# A nanobody against an HTH cro/C1-type protein

The surface covered by this nanobody was a patch of helices and adjoining loops, with hydrophobic side chains set among charged ones. It belonged to an HTH cro/C1-type domain-containing protein from Gammaproteobacteria. Every structure here was predicted, and every binding outcome was computed from those structures rather than measured.

Target sequence: MPNNQHVKRVAKIIGTQVELAKRLGVKPATVNQWVTGVRRVPPIRAVQMEDITDGVVSRIDLCPNFPWQTLEKAG

Starting nanobody: QVQLQESGGGLVEAGGSLRLSCLGSGLTSSIRVNGWFRQAPGKEREFVASIARRSGETNYADSVKGRFTISRDNAKNTVYLQMSSLKPEDTAVYYCAGFSPEELAVWGQGTQVTVSS

The two are predicted to dock like this:
């Protein structure tokens, strides 16, 4: 199952899915699509969600298919 | 291994103020975000406020913005919820929560807040 419990955790920590959408500047439907697995979480949104949860939910968990380690070394 | 205990609840008239406290014990340094939630009779537990440990950033439910303030005293391992301009609809059991990367949540036992008209 595409696992989007991580987005649900972010939403619970900062409020609701609607509040998460407002904080990220996306539509509530976009957050729901992440939660249901219809869309993957983009890397930039994974970074944002990690930051607003102070690291409780990691970018690696939110967007596991992105090469985080390789990108960090290149930067 | 982290335990949270709320205090400061009680009966207060509408328009009044209360300050809730949430004392942490155990390995409290593992908590990255603290929050307050509430549950009214017949309703689901709902988010009230949160505070991030490192950044100090706060988030509030729309229903309490401008009336409630969350804060943290790291020296006392205590999280506060200052409630003002209380309304009867704020009546609920208030729970504090702690979030860490390795655990979903740690919850306190709850403290009753009753706002009379």
């Amino acid at each position: 199952m595409p696992n989007n419990q991580h987005v649900k955790r972010v939403a619970k920590i900062i409020g609701t899915q609607v509040e998460l959408a407002k904080r990220l500047g996306v539509k509530p439907a976009t957050v729901n699509q992440w939660v249901t697995g219809v869309r993957r979480v983009p890397p930039i949104r994974a970074v944002q969600m990690e930051d607003i949860t102070d690291g409780v939910v990691s970018r690696i968990d939110l967007c596991p298919n992105f090469p985080w380690q390789t990108l960090e070394k290149a930067g | 291994q982290v335990q949270l205990q709320e205090s400061g609840g009680g009966l207060v008239e509408a328009g009044g103020s209360l300050r809730l406290s949430c004392l942490g014990s155990g390995l409290t340094s593992s908590i990255r975000v603290n929050g307050w939630f509430r549950q009214a009779p017949g309703k689901e537990r709902e988010f009230v406020a949160s505070i991030a440990r490192r950044s100090g950033e706060t988030n509030y439910a729309d229903s309490v913005k401008g009336r409630f303030t969350i804060s943290r005293d790291n020296a006392k391992n205590t999280v506060y919820l200052q409630m003002s301009s209380l309304k009867p609809e704020d009546t609920a059991v208030y729970y504090c929560a702690g979030f860490s990367p390795e655990e979903l949540a740690v919850w306190g036992q709850g403290t009753q807040v009753t706002v009379s008209s």

Residues are numbered sequentially along each chain, without an antibody scheme. At the start, binder V33 and F99 lay against target I13 and V56, while framework residues F37, F47 and W107 covered target K12, I14 and G15. In CDR2, binder R54 and E57 formed salt bridges with target D54 and R23, respectively. Each variant was compared with the parent sequence, meaning the best design up to that point.

## CDR1 and CDR2 around target I13 and D54

A52→F was predicted to bind better. The alanine in CDR2 had touched only target D54, whereas the phenylalanine also reached target I13, I52 and T53. Binder F99 gained a contact with target K12, although binder V33 lost target T53 and V56, and binder R53 lost its backbone hydrogen bond to target D54. Covering more hydrophobic surface probably outweighed those losses. The edit was carried forward.

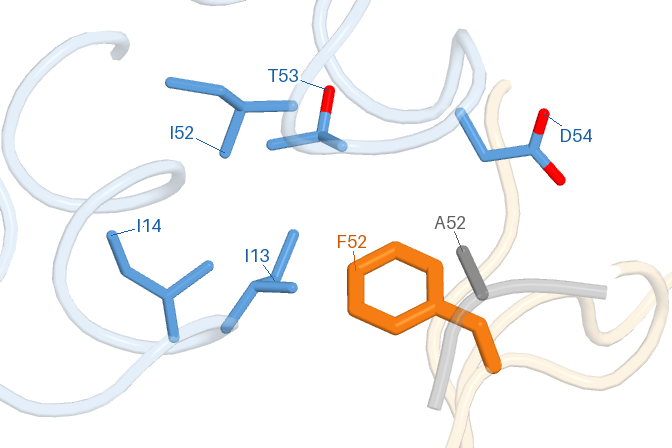
A52→F beside target I13, I14, I52, T53 and D54, with the old side chain gray, the new one orange and target residues blue. The close-ups each come from a single predicted structure, whose polar contacts are dashed; some don't hold up in repeat predictions, and the text doesn't count them.

V33→L came out far behind in the prediction and was dropped. The CDR1 valine had rested against target I13, but with leucine no reliable binding arrangement emerged. The longer side chain may not have fitted the available space.

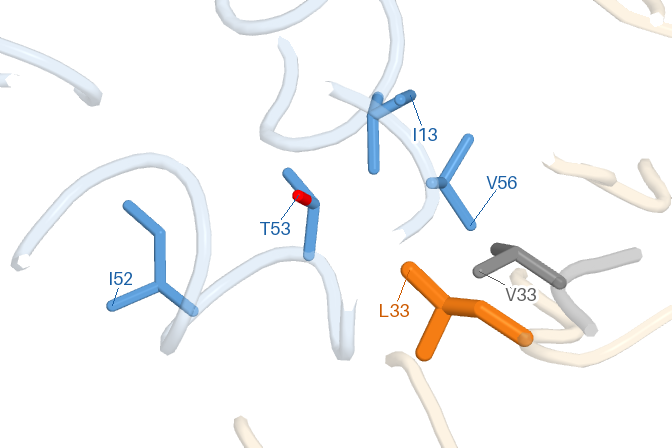
V33→L with target I13, I52, T53 and V56.

With R54→I, predicted affinity decreased. The binder's arginine had formed a salt bridge with target D54, which isoleucine only grazed. Losing the positive partner of that carboxylate was the likely cost, and arginine stayed.

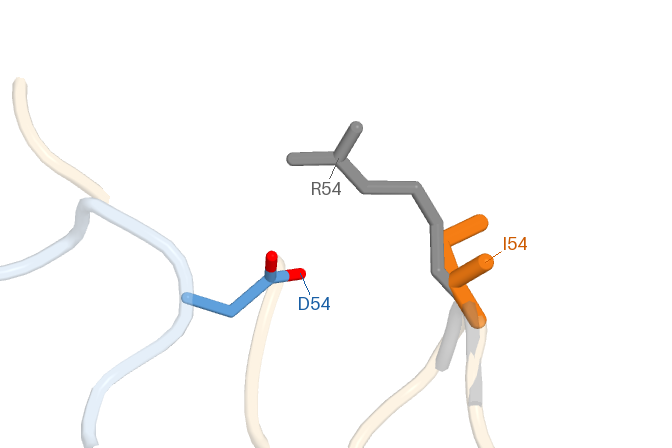
R54→I next to target D54.

R54→P was predicted to be very harmful and was also rejected. The variant could not be placed on the target with confidence. Besides removing the charge that paired with target D54, proline restricts the backbone and may have distorted CDR2.

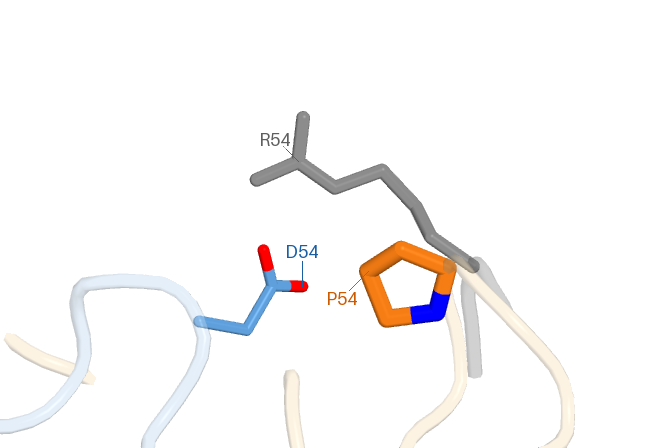
R54→P near target D54, with the variant laid onto the parent's pose.

The pair F52→L + F99→G was predicted to bind much worse. Both binder rings had contacted target I13, with F52 also covering target I52, T53 and D54, and F99 meeting target K12. Without them, the model gave no dependable complex. Lost packing was a plausible cause, though this variant could not apportion it between the edits. Both phenylalanines were retained.

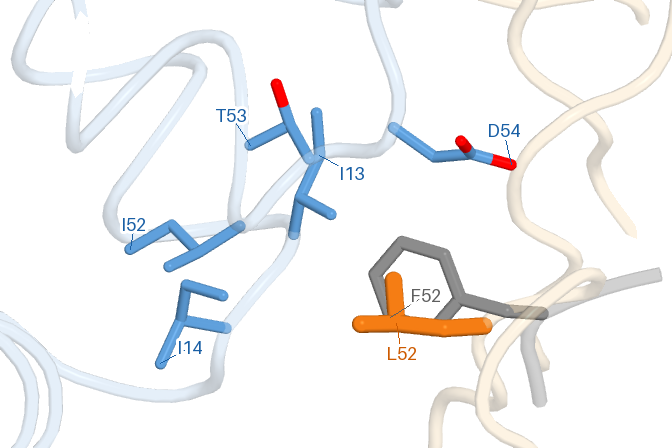
F52→L among target I13, I14, I52, T53 and D54.

## The target's R9 helix and neighbouring surface

Predicted affinity increased with A105→T. The CDR3 alanine had made no consistent target contact, while threonine hydrogen-bonded to target R9. Nearby, the backbone of binder S100 also bonded to R9, and binder E103 gained packing and a hydrogen bond with target H6. A small polar side chain seemed to suit the arginine and may have helped settle the loop. T105 joined the parent sequence.

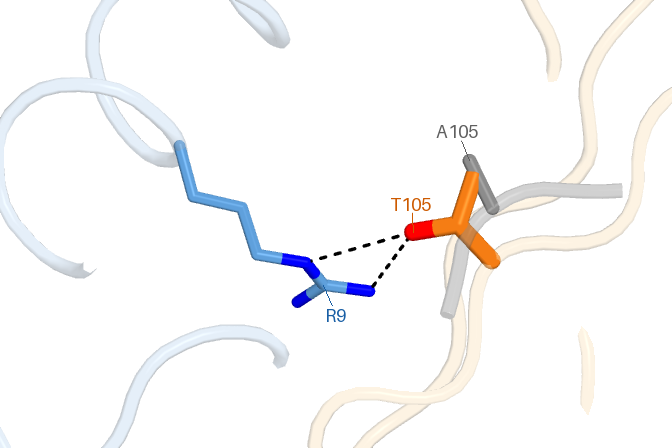
A105→T beside target R9.

V33→I fell far behind in the prediction and was discarded. Isoleucine kept the valine's contact with target I13 and added target T53 and V56. However, packing was lost between binder F52 and target I13, binder F99 and target K12, and binder E103 and target H6. As with leucine, the extra bulk may have crowded the site, so that one residue touched more at its neighbours' expense.

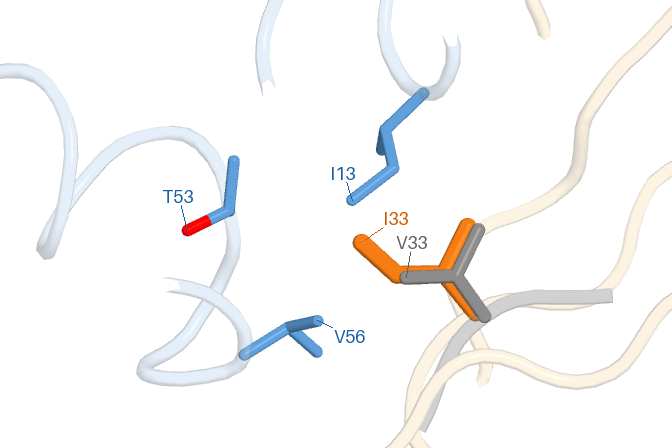
V33→I with target I13, T53 and V56.

N59→V + E103→L was predicted to be harmful. Binder N59 had lain against target I14 and hydrogen-bonded to target R23, but valine scarcely reached either. Leucine at 103 removed a like-charge approach to target D61, yet gave up the contacts with target H6 and only brushed target R9 and D61. Either lost hydrogen bond could have mattered, and neither edit was kept.

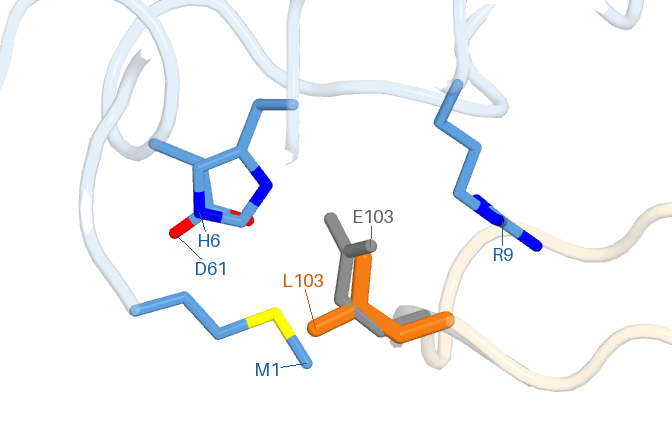
E103→L with target M1, H6, R9 and D61.

For F99→D + P101→Y, predicted affinity decreased sharply. In the parent sequence, F99 had covered target K12 and I13, while P101 lightly touched target G55 and V56. The variant had no trustworthy placement and was set aside. A carboxylate beside hydrophobic surface, a bulky tyrosine in place of proline, or both could have been responsible.

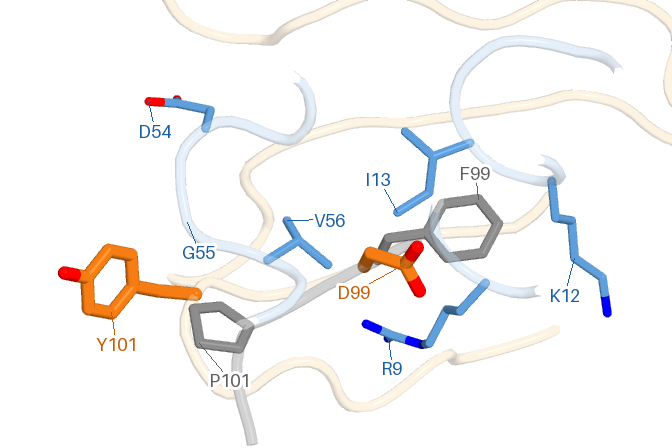
F99→D + P101→Y laid onto the parent's pose, with target R9, K12, I13, D54, G55 and V56.

V33→L, now made in the parent sequence carrying T105, was again predicted to bind much worse. Valine had still been touching target I13, and leucine again left the complex uncertain. The added CDR3 contacts apparently could not compensate, so valine remained.

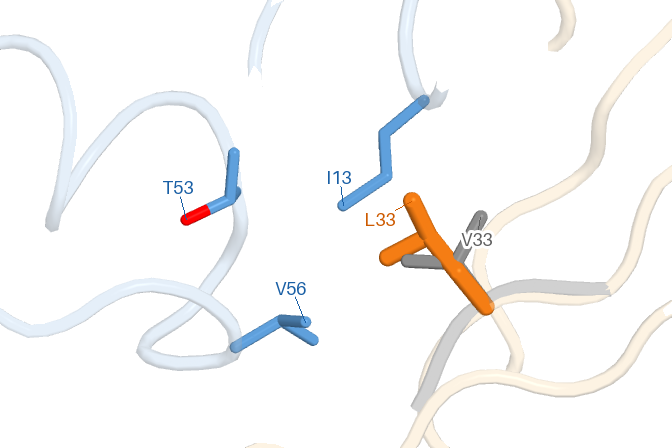
V33→L laid onto the parent's pose near target I13, T53 and V56.

F99→L alone was predicted to be strongly harmful and was not adopted. With the ring gone from target K12 and I13, no convincing complex was found. Because leucine is also hydrophobic, this suggested that the site needed the size or flat shape of phenylalanine.

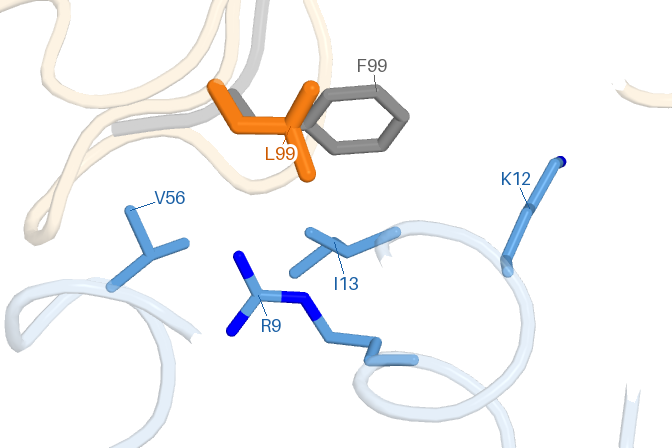
F99→L with target R9, K12, I13 and V56.

S100→A came out ahead in the prediction and entered the parent sequence. Serine and alanine both hydrogen-bonded to target R9 through the binder backbone, so that bond did not require the hydroxyl. The contacts did not explain the gain.

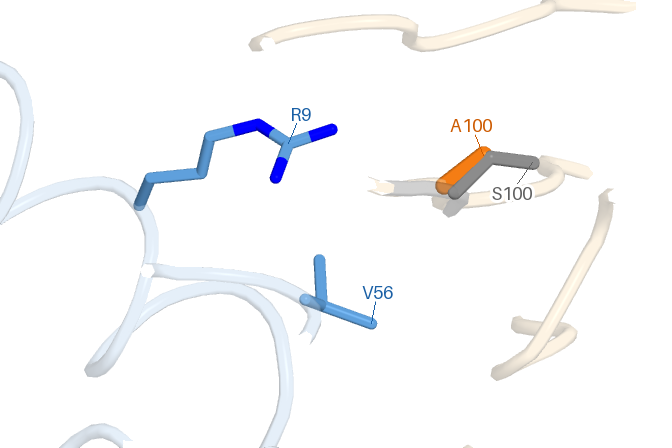
S100→A with target R9 and V56.

A large decrease in predicted affinity followed R54→N + F99→V. The nanobody bound in a different pose, with V99 against target I44 instead of K12 and I13. Binder R54 had only grazed target D54 in this parent's model, and asparagine found no lasting partner. Single edits at both positions had already fared poorly, so either could have contributed. The parent sequence stood.

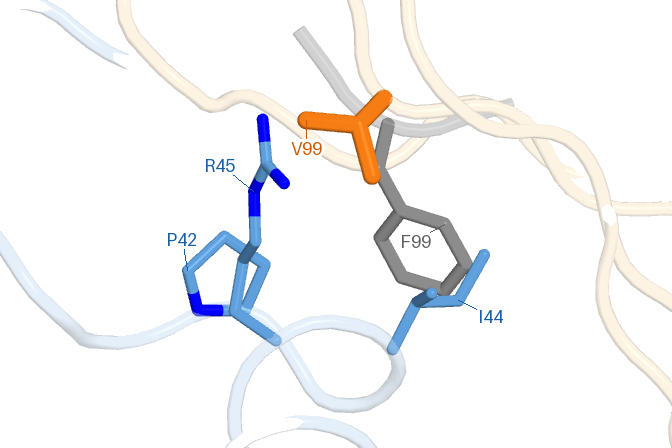
F99→V near target P42, I44 and R45, with the parent binder laid onto the variant's pose.

## CDR3 beside target R9 and V56

E102→G was predicted to be harmless, leaving binding about the same. Glutamate and glycine each made only glancing contact with target V56, suggesting that this side chain contributed little. The edit was not carried forward.

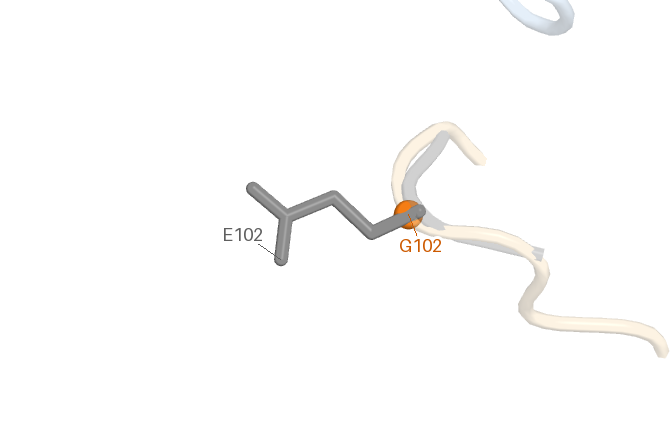
E102→G, with no target residue close enough to be drawn.

F99→E + L104→Y came out far behind in the prediction and was rejected. Binder F99 had pressed against target K12 and I13, and the backbone of binder L104 had bonded to target R9. The variant could not be positioned reliably. Loss of the ring at 99 would fit the earlier results, although the tyrosine's effect was not isolated.

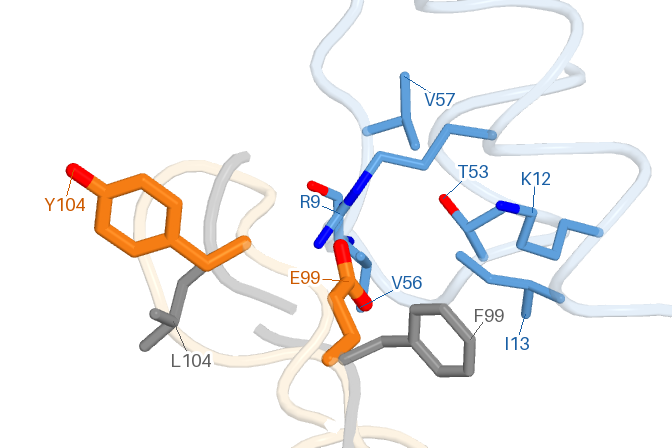
F99→E + L104→Y laid onto the parent's pose, with target R9, K12, I13, T53, V56 and V57.

R53→I + L104→P was predicted to be helpful, and both edits were kept. Binder position 53 had no persistent target contact before or after. Proline at 104 lost the backbone hydrogen bond to target R9 and only skimmed that residue, but the backbone of binder E103 took up a bond to it. E103 also left target H6 and the like charge of target D61, while binder F99 and P101 settled against target V56. Proline may have reshaped CDR3 favorably, but neither edit was tested alone.

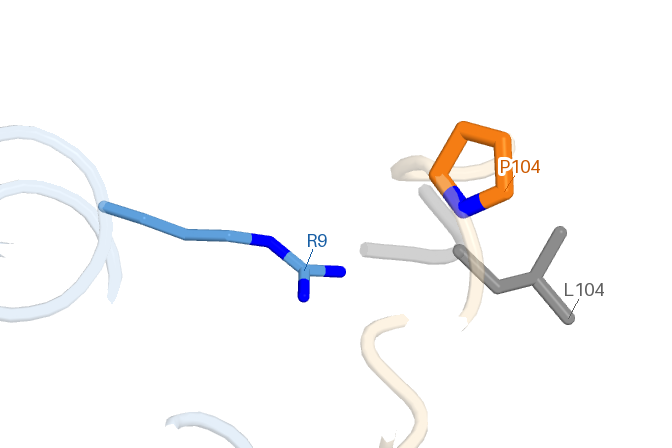
L104→P beside target R9.

## The whole interface

The best design carried A52→F + R53→I + S100→A + L104→P + A105→T. It was predicted to bind far better than the starting nanobody, and its interface was modelled with confidence.

Final nanobody: QVQLQESGGGLVEAGGSLRLSCLGSGLTSSIRVNGWFRQAPGKEREFVASIFIRSGETNYADSVKGRFTISRDNAKNTVYLQMSSLKPEDTAVYYCAGFAPEEPTVWGQGTQVTVSS

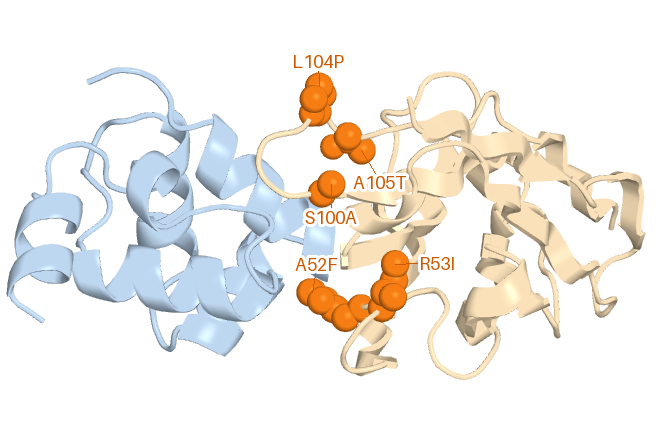
The final complex, with the target pale blue, the binder pale orange and side chains that differ from the start as orange spheres.

The predictions favored a closely fitted hydrophobic group around target I13, made of phenylalanines at binder positions 52 and 99 and valine at 33. Around it, they favored polar partners: arginine at 54 for target D54, threonine at 105 near target R9 and, less certainly, asparagine at 59 for target R23. The T105 hydrogen bond was not among the final contacts, where the backbone of binder E103 held target R9. CDR3 also did well with alanine at 100, and with proline at 104 alongside isoleucine at 53 in CDR2. Binder R32, F37, F47, S50 and E57 contributed contacts but were never varied.

The edits to avoid, by these predictions, were enlarging binder V33 by even one carbon, replacing the F99 ring with a smaller or acidic side chain, and trading the polar partners at the rim for aliphatic residues or, at position 54, proline.